Substitutions in a nanobody against a bacterial HEPN domain-containing protein

The target was a bacterial HEPN domain-containing protein.

Target sequence: MNVQHRDLAAGRWQSFPLMVQLANVGSEVERALVWRAKNNSEYSRLALERALELLGLTISDPRHRHRLAELTRLREVLLDYFVGDNQFGSTDSNWRNYFYGFSYAAALIRQAAEKS

Starting nanobody (numbered sequentially, not by an antibody scheme): ELQLVESGGGLVQAGGSLTVSCAASGRTSSIAAMAWSRQAPGKERELVAGIVSSGLIEYADTVKGRFTISRDNAKNTLYLQMNSLKPEDTAMYYCAAIIPDSVNPERYSDYWGQGTQVTVSG

Backbone model:
């Protein structure tokens, strides 16, 4: 396992709003879905591991302490879907819709600054 | 298309409360995210609060604990309840929304209202 987010763990990640953090997690989840659909289980697992690493940084971010239950449940449901028996009944489209929302919110943040 | 119209702004004393509203009309069923932003004279426009279709909400640090964003889907209206107002909250408050493309959801259109002025004296 290769951790390629050392700079993010050193504090840059904690400079991002929650919506931006979750948008980045969602990019890795999308990669995991794409590689699994291509029957490349190794690349799918590597993408999932990156997503879980980023989510771990989000869970450890003290600004989100009041949402810890939501974030740890997100981690639990992701593991259930990709590695477990899918006891929560998730689908590919459920995950895409969930994470695209954060990408749209992050876009509004960026575009507010541009309209200044 | 989508139209956003803010209302409810006005003059309020420091420590007071005010609710601003954003009425959405048109393609309202396609909205995936909404937000309140604000711009004070001579400053950059900044996010105040955002909500995504899954229901998750984020606030700017400067308003956390004082402001509450909510959405009434039946009325297609976004609200911002502002409590414990301070002079530095004085700004034009803008409503914004995202509608994803129906074919390519990585593409989207953003929509902005004309704004409603909030002025906090004292």
């Amino acid at each position: 396992m290769n951790v390629q987010h050392r700079d993010l763990a050193a504090g840059r990640w904690q400079s991002f709003p929650l919506m931006v953090q979750l948008a980045n997690v969602g990019s890795e989840v999308e990669r995991a879905l794409v590689w699994r659909a291509k029957n490349n289980s190794e690349y799918s697992r590597l993408a999932l591991e990156r997503a879980l690493e980023l989510l771990g940084l989000t869970i450890s971010d003290p600004r989100h302490r009041h949402r810890l239950a939501e974030l740890t449940r997100l981690r639990e449901v992701l593991l259930d879907y990709f590695v477990g028996d899918n006891q929560f009944g998730s689908t590919d489209s459920n995950w895409r819709n969930y994470f695209y929302g954060f990408s749209y919110a992050a876009a509004l943040i960026r575009q507010a600054a541009e309209k200044s | 298309e989508l139209q956003l119209v803010e209302s409810g702004g006005g003059l309020v004393q420091a420590g007071g409360s005010l609710t601003v509203s954003c009425a959405a009309s048109g393609r309202t069923s396609s909205i995936a995210a909404m937000a309140w932003s604000r711009q004070a004279p001579g400053k950059e426009r900044e996010l105040v609060a955002g909500i995504v279709s899954s229901g998750l909400i984020e606030y700017a640090d400067t308003v956390k604990g004082r402001f509450t964003i909510s959405r009434d889907n039946a009325k297609n209206t976004l609200y911002l309840q502002m409590n414990s107002l301070k002079p530095e909250d004085t700004a034009m408050y803008y409503c914004a929304a995202i509608i994803p493309d129906s074919v390519n959801p990585e593409r989207y259109s953003d929509y902005w209202g004309q704004g409603t002025q909030v002025t906090v004296s004292g």

All structures and outcomes described here were predicted by computer, and none was measured.

1. E58V, in CDR2, made the modelled interaction much weaker. The binder's Glu58 had packed against target Pro17, Leu18 and Met19 and formed a hydrogen bond to the backbone of Leu18. With valine, the nanobody could not be placed reliably on the target. A carboxylate suits the exposed backbone amides at the start of a helix, and the short, nonpolar valine probably offered no substitute. The starting design remained the current lead.

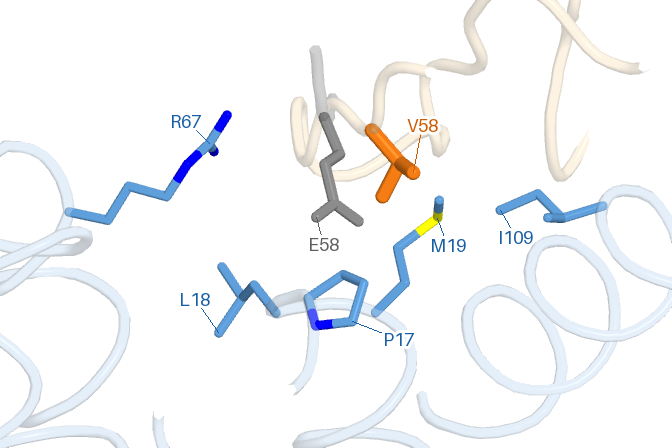
E58V, with the old side chain in gray, the new one in orange, and target Pro17, Leu18, Met19, Arg67 and Ile109 in blue. These views use one predicted model apiece and draw its polar contacts as dashes; the description keeps to bonds found in a majority of the models.

2. E58D was predicted to be strongly deleterious, and gave no dependable binding geometry. Aspartate retained the negative charge but was one methylene shorter. Charge alone was therefore insufficient, which suggested that the length of glutamate was needed to reach the backbone of target Leu18.

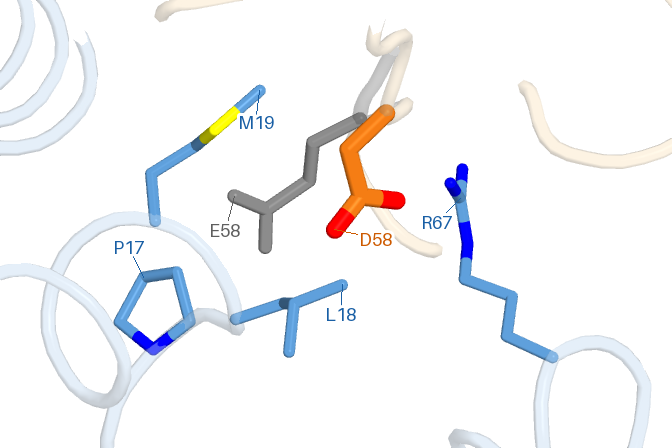
E58D laid onto the earlier design's pose, beside target Pro17, Leu18, Met19 and Arg67.

3. With Y108K, in CDR3, predicted affinity was far lower. The binder's Tyr108 had rested on target Ala107 and made hydrogen bonds to Arg110 and Gln111. The variant's contacts were uncertain, but lysine removed both the ring and the hydroxyl, and its positive charge may also have been unwelcome near the target's arginine.

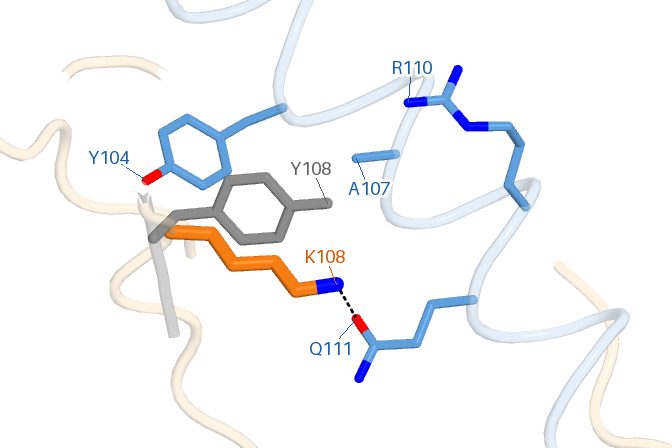
Y108K with target Tyr104, Ala107, Arg110 and Gln111.

4. V52Y, in CDR2, came out far behind in the prediction. The binder's Val52 had fitted against target Met19, Gly101 and Phe102, a nonpolar patch spanning two helices. The tyrosine variant had no well-defined position on the target, perhaps because a large, rigid ring with a polar tip could not be accommodated there.

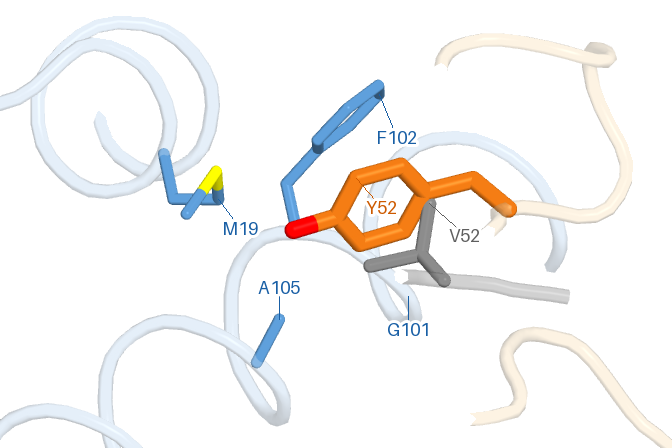
V52Y with target Met19, Gly101, Phe102 and Ala105.

5. The predicted effect of A35G, in CDR1, was strongly negative. The binder's Ala35 had only grazed target Leu108, yet removing its methyl group left no trustworthy model of the complex. So slight a contact did not explain the result. Glycine may have loosened the nanobody's own backbone or local packing.

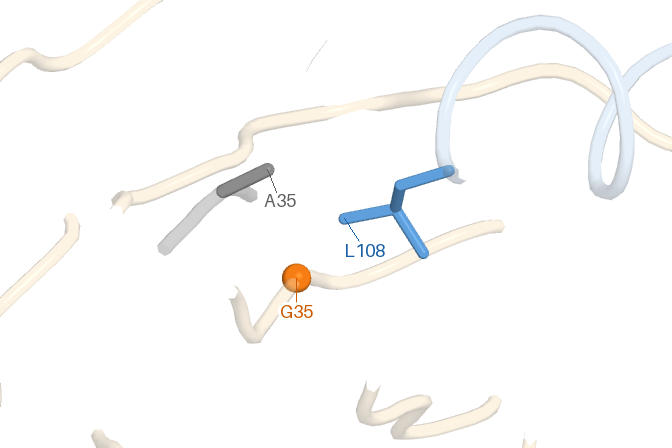
A35G beside target Leu108.

6. Y108M made the modelled interaction far weaker, and the arrangement of the two proteins became uncertain. Methionine could in principle have covered target Ala107, but its flexible thioether chain was probably a poor replacement for a flat ring with a hydroxyl able to bond to target Arg110 and Gln111.

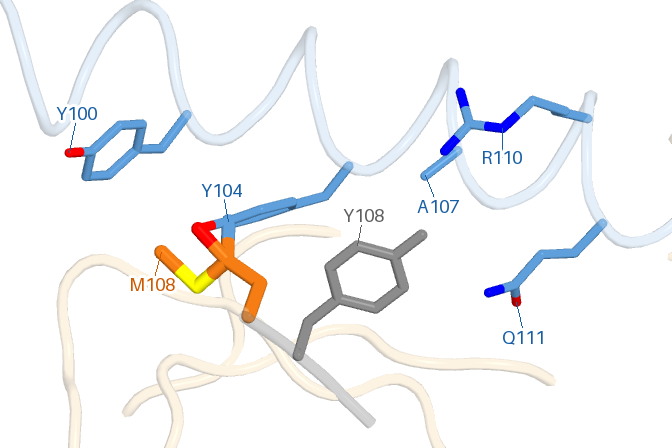
Y108M with target Tyr100, Tyr104, Ala107, Arg110 and Gln111.

7. L56F, in CDR2, was predicted to be beneficial. The binder's Leu56 had packed only against target Phe102. Phenylalanine kept that contact and also reached target Leu18, Met19, Leu22, Arg67 and Glu70. The broader ring apparently filled a largely hydrophobic recess that leucine had left partly empty. This variant became the current lead, and L56F was carried forward.

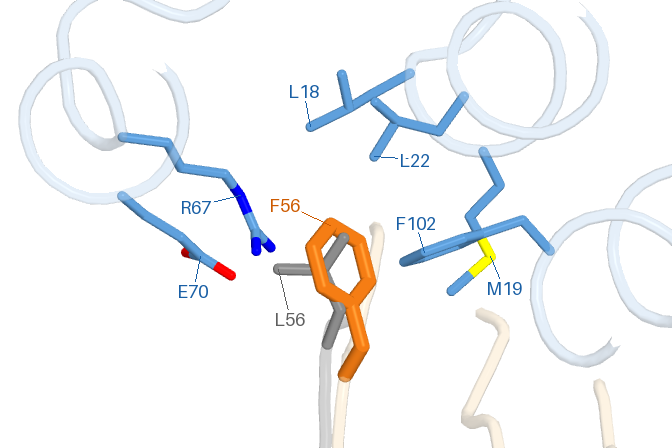
L56F with target Leu18, Met19, Leu22, Arg67, Glu70 and Phe102.

8. Y108I came out far behind the current lead in the prediction. In that lead, the binder's Tyr108 lay against target Ala107 and was hydrogen-bonded to Arg110. No reliable complex emerged with isoleucine, whose short, branched side chain could not have supplied that bond.

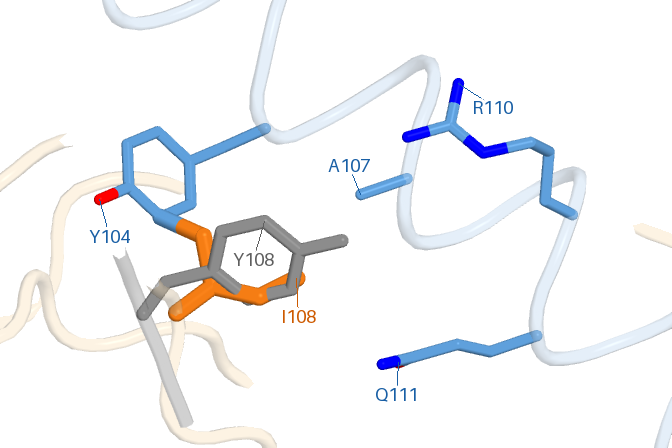
Y108I with target Tyr104, Ala107, Arg110 and Gln111.

9. I98L, in CDR3, lowered predicted affinity sharply. The binder's Ile98 had packed against target Tyr104 and Leu108, one helical turn apart, whereas the variant could not be positioned with confidence. Since leucine has the same size and similar hydrophobicity, the fit probably depended on where the side chain branched.

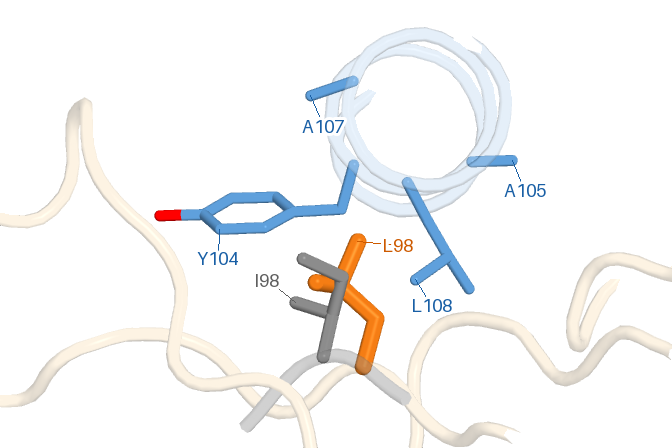
I98L with target Tyr104, Ala105, Ala107 and Leu108.

10. Y108L had a large negative predicted effect and left the binding mode unresolved. Leucine, like methionine and isoleucine, offered nonpolar surface for target Ala107 but no hydroxyl for Arg110. The replacements at this position pointed to a need for the ring, the hydroxyl or both, without separating the two.

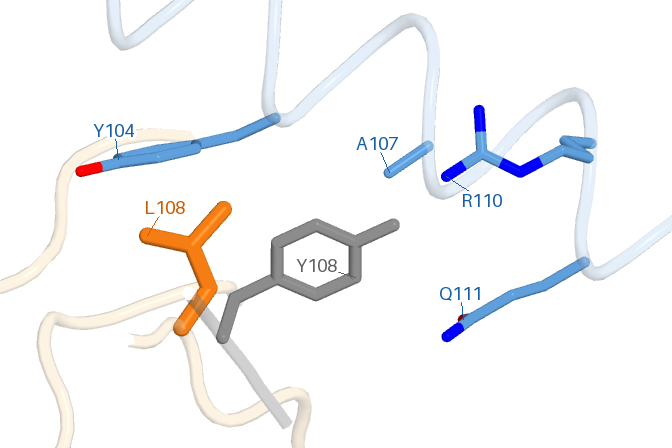
Y108L with target Tyr104, Ala107, Arg110 and Gln111.

11. With I98K, the modelled interaction became much weaker. The binder's compact contact with target Tyr104 and Leu108 gave way to an uncertain complex. Lysine would have brought a charge to this largely nonpolar surface, and the cost of stripping water from it was a plausible contributor.

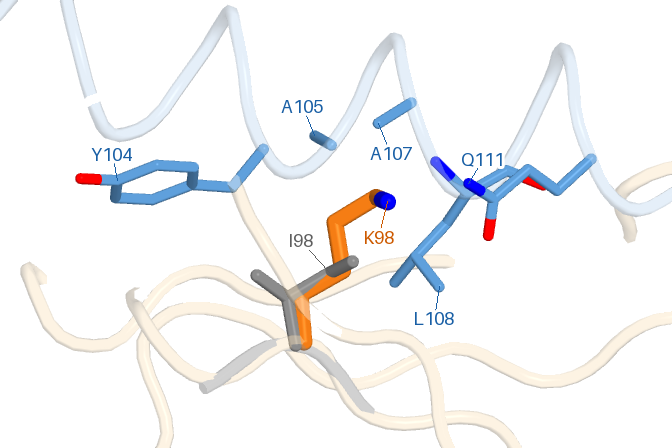
I98K laid onto the earlier design's pose, with target Tyr104, Ala105, Ala107, Leu108 and Gln111.

12. I98N was predicted to be highly deleterious, again without a dependable structure. The small, polar asparagine presumably matched target Tyr104 and Leu108 poorly. Together with the leucine and lysine variants, this suggested that binder position 98 needed the particular nonpolar shape of isoleucine.

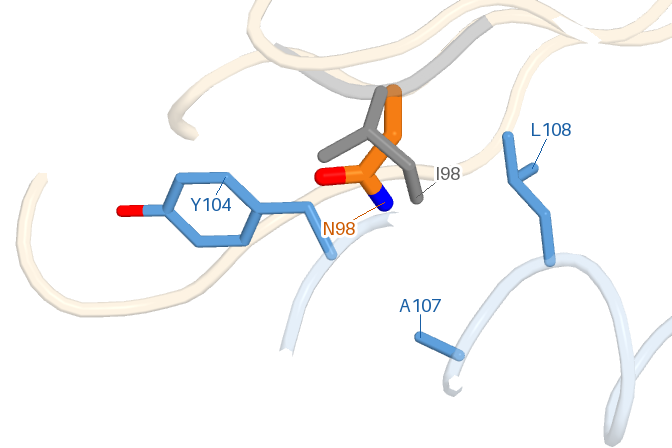
I98N laid onto the earlier design's pose, with target Tyr104, Ala107 and Leu108.

13. For P105L, in CDR3, predicted affinity was much lower. Leucine nevertheless kept both of proline's interactions, the packing against target Tyr100 and a backbone hydrogen bond to target Tyr104. The neighboring binder residue, Glu106, lost its contact with Tyr100. That seemed too little to explain the size of the effect, and proline's rigidity may have helped to hold the loop in shape.

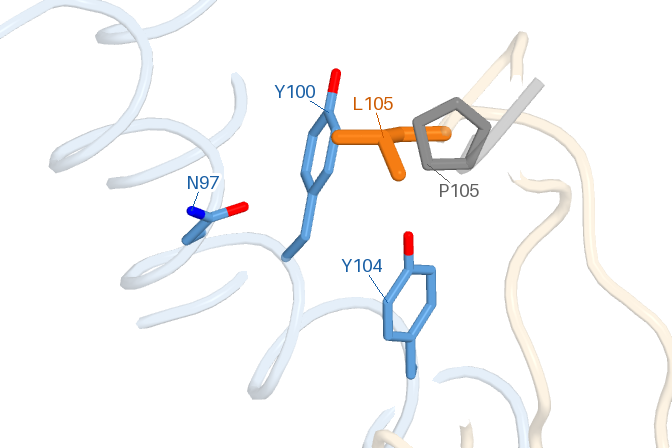
P105L with target Asn97, Tyr100 and Tyr104.

14. I57N, in CDR2, fell far behind in the prediction, and no clear binding geometry remained. The binder's Ile57 had engaged target Arg67 through a backbone hydrogen bond, which asparagine could also have formed. The contacts thus offered no explanation, although the isoleucine side chain may have supported the conformation of CDR2.

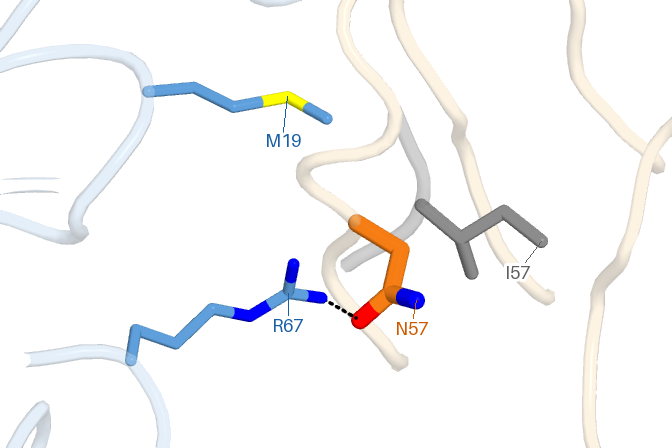
I57N with target Met19 and Arg67.

15. The predicted effect of E106Y, in CDR3, was negative. The binder's Glu106 had touched target Tyr100 while lying near the like charge of target Glu30. Tyrosine removed that repulsion, packed against both residues and formed a hydrogen bond to Glu30. These contacts looked more favorable and did not account for the outcome. The L56F variant remained the current lead.

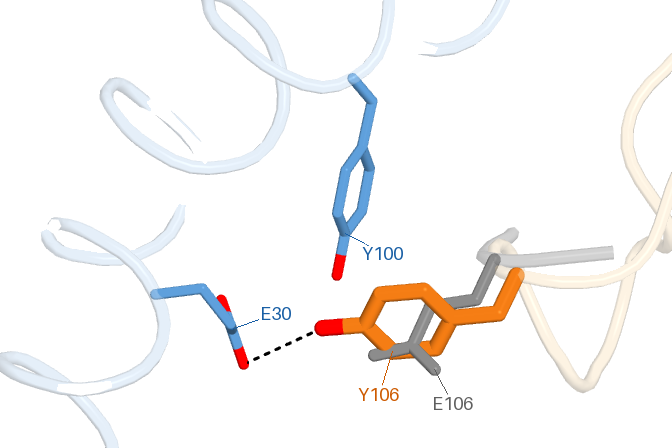
E106Y with target Glu30 and Tyr100.

16. G50F, in CDR2, greatly weakened the modelled interaction. The binder's Gly50 had made only marginal contact with target Met19, and with phenylalanine the nanobody had no settled placement. The absence of a side chain probably allowed a close approach to the target that a bulky ring obstructed.

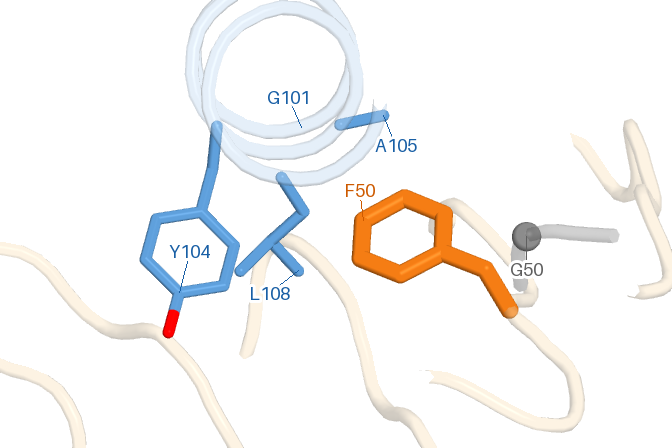
G50F with target Gly101, Tyr104, Ala105 and Leu108.

17. D110S, in CDR3, made the modelled interaction stronger. The binder's Asp110 had merely packed against target Gln111, whereas serine formed a hydrogen bond to it. Elsewhere in the binder, Ala96 gained contact with target Leu108, Tyr108 with target Tyr104, and the framework residue Trp112 gained a hydrogen bond to Gln111. The smaller, uncharged side chain may have let this region settle closer to the helix. L56F/D110S became the current lead.

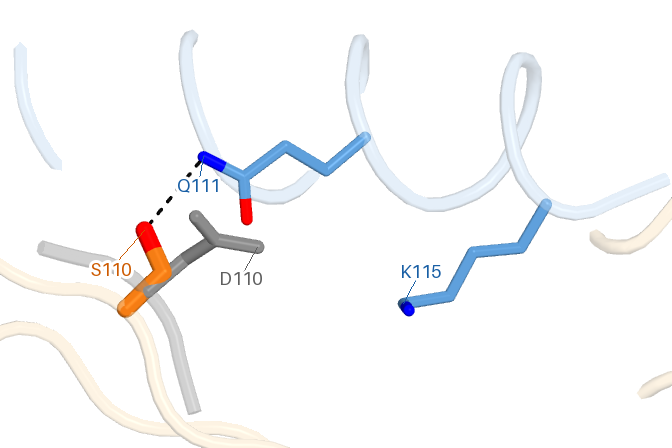
D110S with target Gln111 and Lys115.

18. P100D, in CDR3, was predicted to be strongly deleterious. Aspartate kept proline's packing against target Tyr104 and added a hydrogen bond to it. The binder's Arg45 also gained contact with target Ser116, and its Glu106 no longer lay near target Glu30. However, the binder's Pro105 lost both its packing against target Tyr100 and its backbone hydrogen bond to Tyr104. Removing the proline probably altered the loop at a cost greater than these gains, and the substitution was not kept.

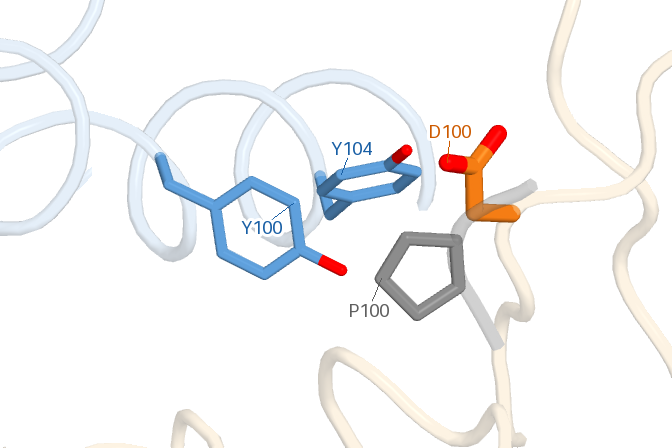
P100D with target Tyr100 and Tyr104.

19. With V52L, in CDR2, predicted affinity was higher. In the current lead, the binder's Val52 had contacted target Met19 and Gly101. Leucine kept both and extended to target Phe102, although the binder's Phe56 lost its contact with target Glu70. A modestly longer aliphatic chain apparently suited a space in which tyrosine had been too large or too polar. The substitution was retained.

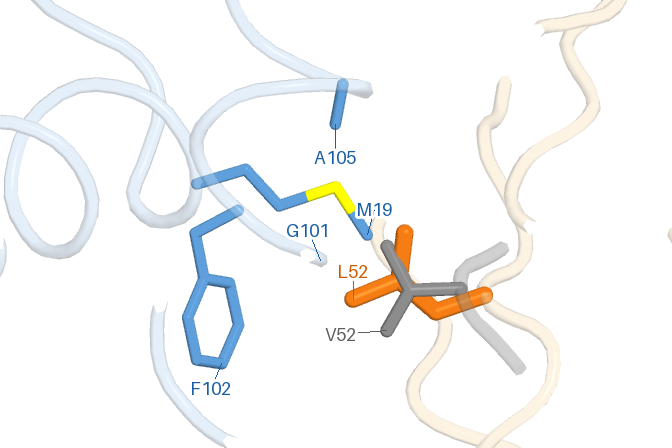
V52L with target Met19, Gly101, Phe102 and Ala105.

The best design overall was V52L/L56F/D110S. It came out far ahead of the starting nanobody in the prediction, and its interface was modelled with confidence.

Final sequence: ELQLVESGGGLVQAGGSLTVSCAASGRTSSIAAMAWSRQAPGKERELVAGILSSGFIEYADTVKGRFTISRDNAKNTLYLQMNSLKPEDTAMYYCAAIIPDSVNPERYSSYWGQGTQVTVSG

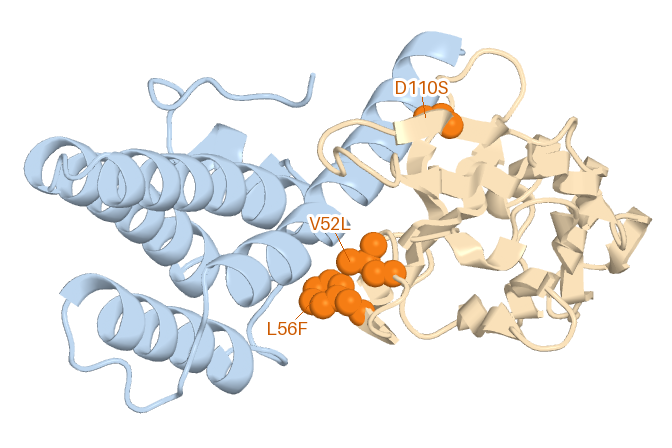
The whole final complex, with the target in pale blue, the binder in pale orange and the side chains that differ from the start as orange spheres.

The predictions favored a binder that engaged two adjoining surfaces of the target. On the patch around target Leu18, Met19 and Phe102, they favored closely fitted hydrophobic side chains in CDR2, with leucine at position 52 and phenylalanine at 56. Beside these, the binder's Glu58 bonded to the backbone of target Leu18 and Met19 in the final model, a role that appeared to need the full length of glutamate.

Along the target helix from Tyr100 to Lys115, the predictions favored a CDR3 with isoleucine at 98 for nonpolar packing, tyrosine at 108 for packing and a hydrogen bond to target Arg110, and a small, neutral serine at 110 to bond with target Gln111. They also favored prolines at binder positions 100 and 105, probably for loop shape as well as contact. The framework residues Glu44, Arg45, Leu47 and Trp112 covered the target's C-terminal end, but were not varied.

The changes to avoid, according to the predictions, were aromatic bulk at binder positions 50 and 52, a shorter side chain at 58, aliphatic or positively charged replacements at 108, and even a conservative exchange at 98. The binder's Ala35, Ile57 and Glu106 were also preferred to the alternatives tried, for reasons their contacts did not reveal. An added hydrogen bond was not enough in itself to raise predicted affinity, and had to be weighed against changes across the rest of the interface.